Design review of a minibinder against MutT

The binder covers a helical face of the DNA mismatch repair protein MutT from an Acidimicrobiaceae bacterium, along with the neighboring strand and loop. Leucine, valine and alanine side chains lie on this surface among charged and polar ones.

Target sequence: MTVESKERPECIEAAGGVVTDLSKGKPRYLLIHRPRYDDWSLPKGKLNRAEKHRDAALREVKEETGFVCDVLARLSPVNYITPNGNPKQVKYWLMEARGGEFVRNDEVDAVTWVKRSKALTMLTHVHDQAVLVEAHLLIKELGRQAKNETDD

Starting binder, 90 residues: MDEARFERIERIFRRYLDRVIEEARRIGIDEDEVRHIFAVILLILVGGNLEEGIRKLYEYLRSQSKPNSEYYRRVLRILERFGILEEIEQ

Co-folded model of the target and the binder:
């Protein structure tokens, strides 16, 4: 069965990341606080013209959090309808932070690195919680695969 | 959140994950989607007592009204074939 490509010019396209620190035992996840909404969430933003989603995810993470990241894997996209009735899709990537530092900005006034359990209690939105758990499951799988190759 | 329950259910999911991904691929469901579905199920099941969580999971899956509602039903059948929900309930 072939799926035809669709043109959705009114669909809002966004991209973001689950940014991790894998350098110390259990993974830590980077959450952002947005003062406009008074919420804790994952970094994401709208695509620029002709921008690919993966590039947008890395750019938005750097703009909002100050961190430069490597992409480890794709995560499942989130689809929903905005209050204005526009379809919206957010594509997420699992990322590992490689450097940088947070500087407060108009969209984000705080960031924090937390383990999975704390992240799940802090994240305001269920869809962010689901993406974080998806990332957790993938990190466990990637770690298992790497361990098996080393034990050879 | 009940961390012990989260970790138990997560361990059960991980034991079956590769096999579920393989089966789901045959019906057009990518591995990242399988992980996302497991993530949703895990959050639902941890959020209350297990019996209530299982009831809510079935209600959630039945309530999916998007064009791919057959898609979620197919994933549910895969979980049932592997006995995953039954193992979680024990």
């Amino acid at each position: 069965m072939t799926v035809e490509s669709k043109e959705r010019p009114e669909c809002i396209e966004a991209a973001g990341g689950v940014v991790t620190d894998l350098s110390k035992g259990k993974p830590r996840y980077l959450l952002i606080h947005r003062p406009r909404y008074d919420d804790w969430s994952l970094p994401k933003g709208k695509l620029n013209r002709a921008e690919k989603h993966r590039d947008a995810a890395l750019r938005e993470v750097k703009e909002e959090t100050g961190f430069v990241c490597d992409v480890l894997a794709r995560l499942s996209p989130v689809n929903y309808i905005t209050p204005n009735g526009n379809p919206k899709q957010v594509k997420y990537w699992l990322m590992e932070a490689r450097g940088g530092e947070f500087v407060r900005n108009d969209e984000v006034d705080a960031v924090t690195w937390v383990k999975r359990s704390k992240a799940l209690t802090m994240l305001t939105h269920v869809h962010d919680q689901a993406v974080l758990v998806e990332a957790h499951l993938l990190i466990k799988e990637l770690g298992r695969q790497a361990k098996n190759e080393t034990d050879d | 959140m009940d961390e012990a329950r989260f970790e138990r259910i997560e361990r059960i999911f991980r034991r079956y994950l590769d096999r579920v991904i393989e089966e789901a691929r045959r019906i057009g469901i990518d591995e990242d989607e399988v992980r996302h579905i497991f993530a949703v199920i895990l959050l639902i099941l941890v959020g209350g007592n297990l019996e209530e969580g299982i009831r809510k999971l079935y209600e959630y899956l039945r309530s999916q009204s998007k064009p791919n509602s057959e898609y979620y039903r197919r994933v549910l059948r895969i979980l049932e074939r592997f006995g995953i929900l039954e193992e979680i309930e024990q």

All structures and outcomes here come from structure prediction, and no binding was measured. At the start, binder helix 1 runs past target R116, L120, H136 and K140, while helix 2 covers target S76, A130, V133 and E134. Each step makes one or more swaps in the working design, the best binder so far.

Step 1 is F6I+E31D. Binder F6, in helix 1, rests against target R116, L120, V133 and H136, while E31 in helix 2 has no stable contact. The variant is predicted to bind worse. I6 reaches only R116, and binder E10 loses target H136. In this pose isoleucine seems too short to replace the ring, though the two swaps are not separated.

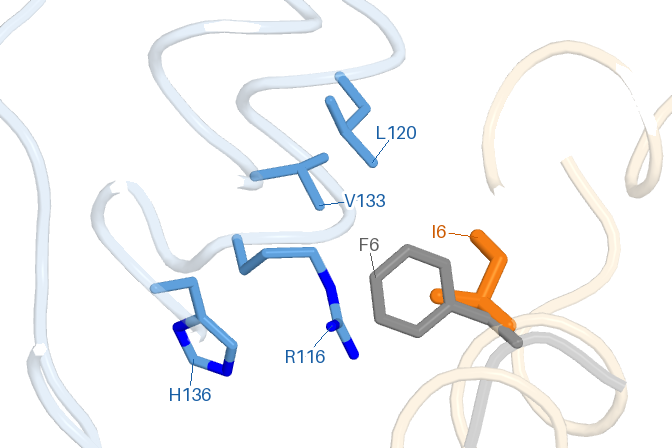
F6I with target R116, L120, V133 and H136, showing the old side chain in gray, the new in orange and the target's residues in blue. Here and below, any dashes link polar atoms that lie close in one sampled model; the discussion ignores those that don't recur across predictions.

Step 2, E3L+F6Q, replaces the same ring along with binder E3, which forms a salt bridge with target R116 and touches S117. Predicted binding is much worse, and the binder has no reliable placement. Losing the charge pair, the nonpolar packing or both could be responsible.

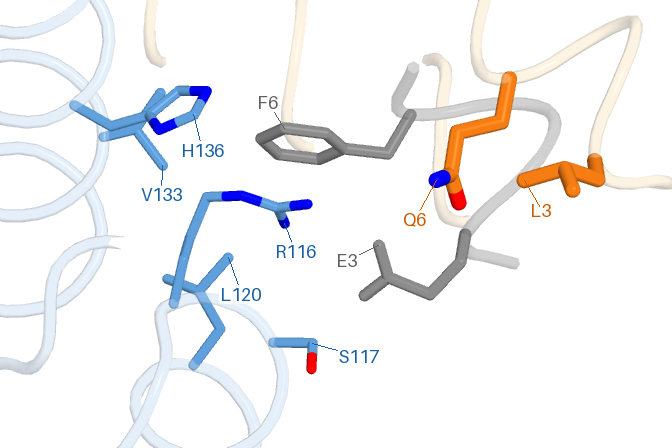
E3L+F6Q laid onto the earlier pose, with target R116, S117, L120, V133 and H136.

Step 3 is E10M+H36F. Binder E10 hydrogen-bonds to target H136. The binder's own H36, in helix 2, lies against target S76 and A130 and hydrogen-bonds to E134. This pair is predicted to bind much worse, leaving the pose uncertain. Neither new side chain can replace those hydrogen bonds, which may contribute.

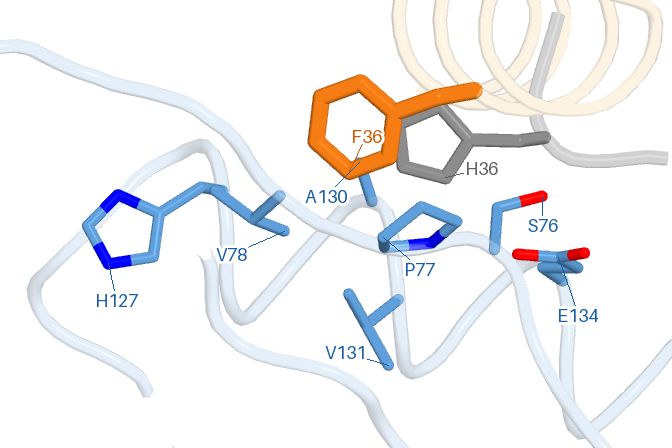
H36F with target S76, P77, V78, H127, A130, V131 and E134.

Step 4, E3K+L42N, changes the glutamate paired with target R116 and a helix 2 leucine that grazes target V133. Binding is predicted to be much worse, with no dependable pose. Lysine may repel R116, and asparagine may disturb the packing of helix 2.

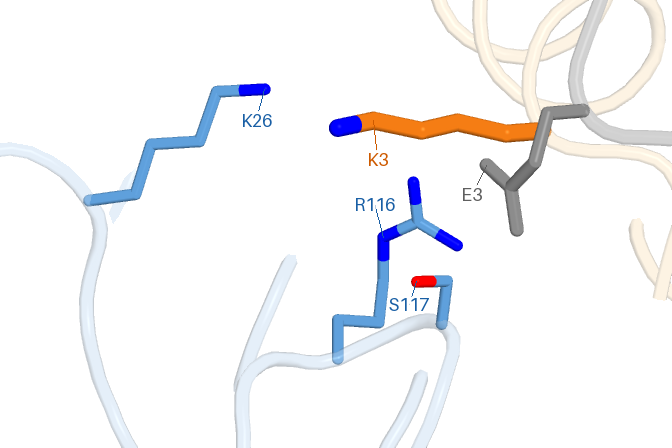
E3K laid onto the earlier pose, with target K26, R116 and S117.

Step 5 is H36L, at the histidine bonded to target E134. It is predicted to bind worse. Leucine still touches target S76, A130 and E134, but the hydrogen bond goes and binder A39 loses A130. Polarity appears to matter here as well as shape.

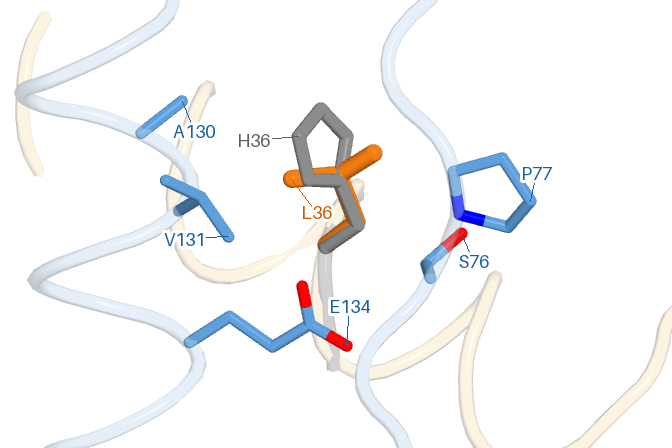
H36L with target S76, P77, A130, V131 and E134.

Step 6, D18P, replaces a helix 1 aspartate that pairs with target R144 but sits near the like charge of target E141. Predicted binding is about the same, and the swap is not kept. Proline only brushes R144, so losing an attraction and a repulsion together may even out.

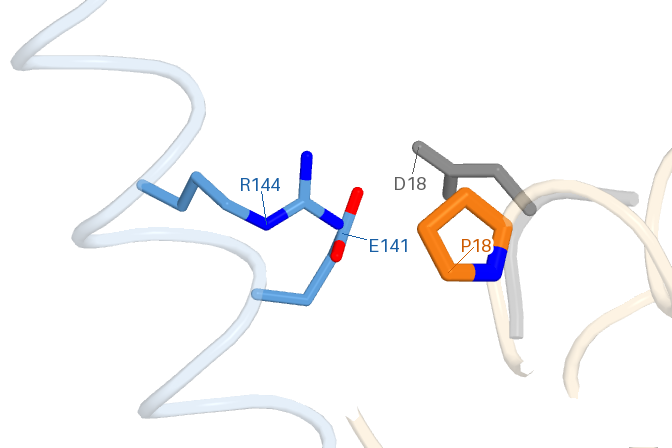
D18P with target E141 and R144.

Step 7 is L43E, in helix 2, where leucine nestles against target Q129, A130 and V133. The result is predicted to bind much worse and cannot be placed with confidence. Burying a charge against this largely nonpolar patch is probably costly.

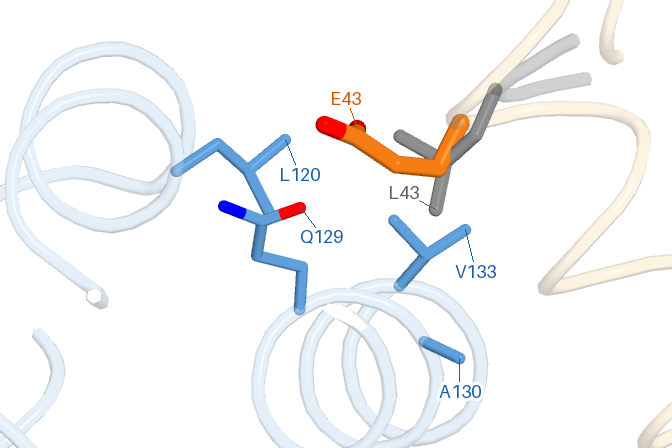
L43E with target L120, Q129, A130 and V133.

Step 8, Y71N, changes a helix 4 tyrosine with no lasting target contact. It is predicted to bind better and becomes the working design. N71 makes no stable contact either, but binder Y60 now meets target V126, and hydrogen bonds join the binder's D32 backbone to target S76 and binder S65 to the target's Y80 backbone. Binder F6 loses target H136. The benefit looks indirect, perhaps arising from how the helices settle.

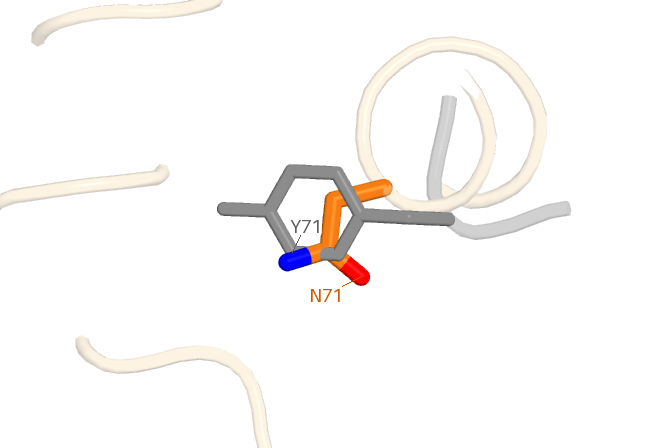
Y71N, with no target residue near enough to draw.

Step 9 is F6I+K66P. Binder F6 now touches target R116, L120 and V133, and K66 in helix 4 touches target N79. The prediction is much worse binding. I6 keeps only R116, P66 loses N79, and binder E10 trades target H136 and K140 for R116 and L137. Either swap could account for the drop.

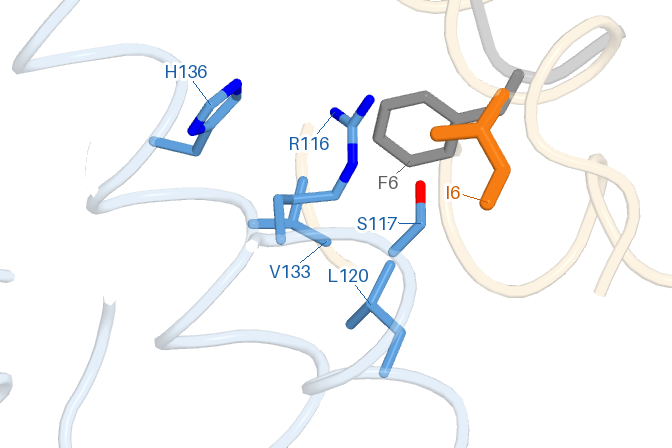
F6I with target R116, S117, L120, V133 and H136.

Step 10, I9V, shortens a helix 1 residue that has no consistent contact with the target. It is predicted to bind worse. V9 also stays clear, while binder R35 gains contact with target E134 and L137. These contacts do not explain the loss.

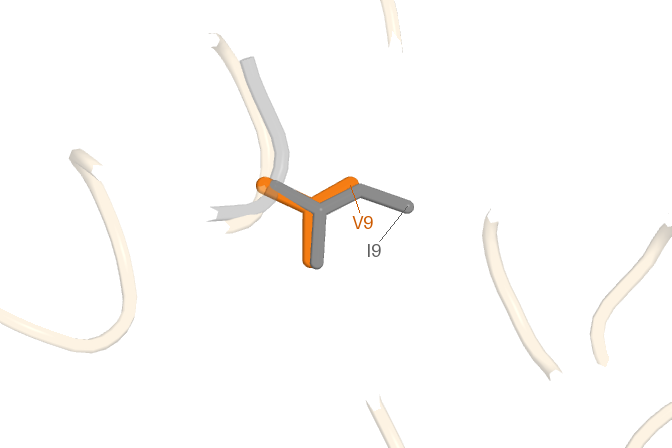
I9V, with no target residue near enough to draw.

Step 11 makes F6I alone, removing the ring from target R116, L120 and V133. This variant is predicted to bind much worse. I6 again holds only R116, and binder E10 loses its salt bridge to target K140. F6I is thus enough for a drop like that of step 9, probably because this pose needs the ring's reach.

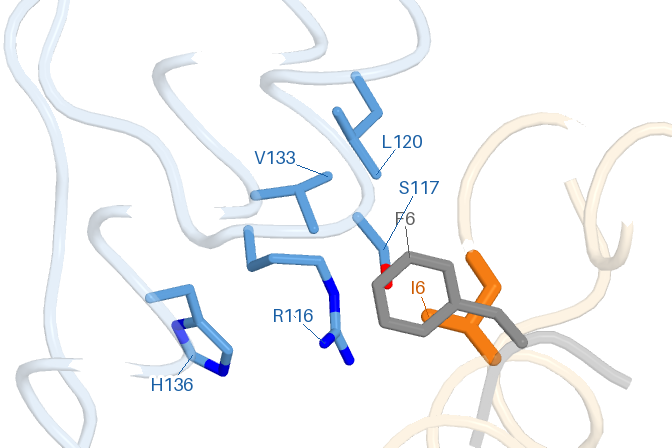
F6I with target R116, S117, L120, V133 and H136.

Step 12 is F13Y+N68L, in helices 1 and 4, where neither old residue steadily touches the target. The pair is predicted to bind better and joins Y71N in the working design. The pose shifts: Y13 lies against target L137, and L68 skims target N79 and Y80. Binder E10 gains target R116 and L137 while losing its bond to H136, binder F6 exchanges target V133 for S117, and binder M1 leaves target L120. Covering L137 may help, but neither swap can be credited alone.

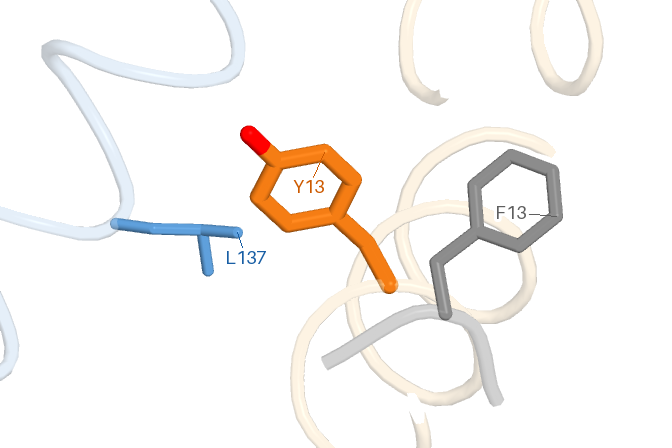
F13Y with target L137, the old binder laid onto the new pose.

Step 13 applies F6I to this design, where the ring contacts target R116, S117 and L120. Predicted binding hardly changes, and F6 stays. I6 keeps the same partners, and binder M1 picks up target L120 and T121. With position 6 no longer reaching V133, a shorter nonpolar side chain apparently suffices.

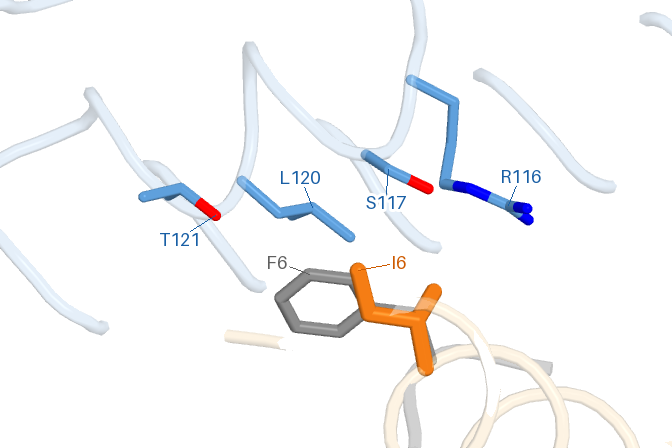
F6I with target R116, S117, L120 and T121.

Step 14, Q64N, shortens a loop residue in light contact with target N79, Y80 and I81. It is predicted to bind about as well and is not carried forward. N64 grazes target I81, T82 and P83, seemingly trading one marginal contact for another.

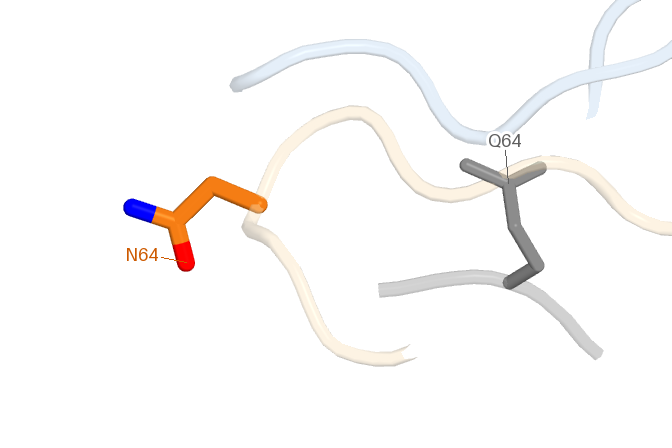
Q64N, the old binder laid onto the new pose, with no target residue near enough to draw.

Step 15 is D32T+Q64K, changing that loop glutamine and a helix 2 aspartate that pairs with target R74 and touches S76 and P77. Predicted binding stays level, and neither swap is kept. T32 loses the salt bridge but hydrogen-bonds to S76 through its backbone, and K64 bonds to the backbone of target N79. The gains may offset the loss.

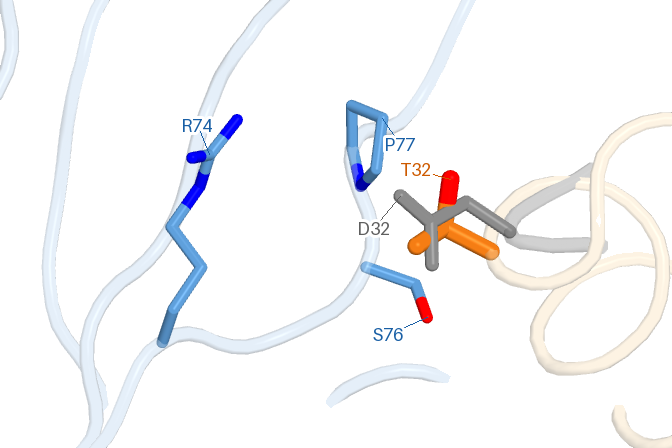
D32T with target R74, S76 and P77.

Step 16, E10D, shortens the glutamate that bridges target R116 and K140 and leans on L137. The variant is predicted to bind about equally, so E10 remains. D10 keeps only R116, while binder Y13 and A39 gain contact with target V133, which may compensate.

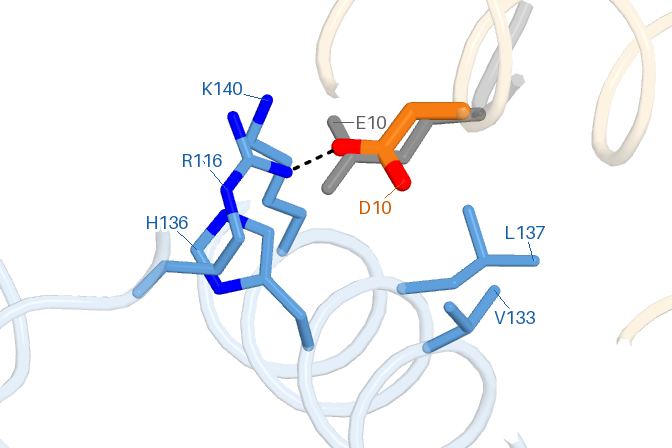
E10D with target R116, V133, H136, L137 and K140.

The best design is that of step 12, carrying F13Y+N68L+Y71N, and it is predicted to bind much better than the start, with a confidently modelled interface.

Final binder: MDEARFERIERIYRRYLDRVIEEARRIGIDEDEVRHIFAVILLILVGGNLEEGIRKLYEYLRSQSKPLSENYRRVLRILERFGILEEIEQ

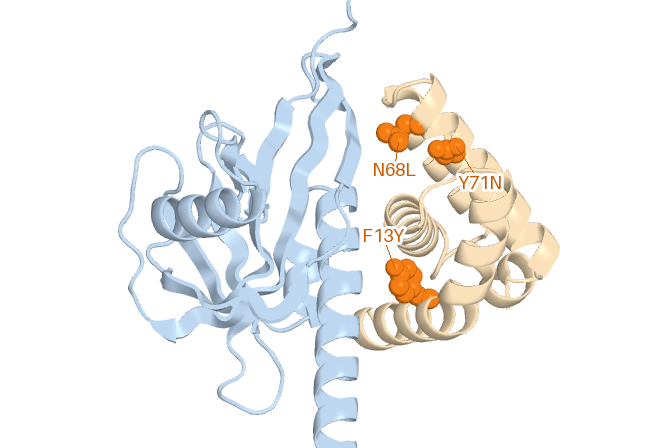
The final complex, with the target in pale blue, the binder in pale orange and the side chains changed from the start as orange spheres.

The predictions favor a nonpolar center, with binder L43 against target V126, Q129, A130 and V133, supported by binder A39, V40 and Y60. On helix 1 they favor a hydrophobic residue at position 6 against target R116 and L120. Phenylalanine serves in both poses, whereas isoleucine matches it only in the shifted one. They also favor binder Y13, over target L137, together with binder L68, and asparagine at position 71 outside the direct interface.

Around this center, an acidic binder residue at 10 suits target R116, and either length serves in the final pose. Histidine is preferred to leucine at binder position 36, although that comparison predates its move onto target V78 and H127. Binder positions 18, 32 and 64 tolerate the swaps tried. The predictions argue against glutamate at 43, against trimming I9, and against the paired swaps that remove E3 or replace both E10 and H36 with nonpolar residues.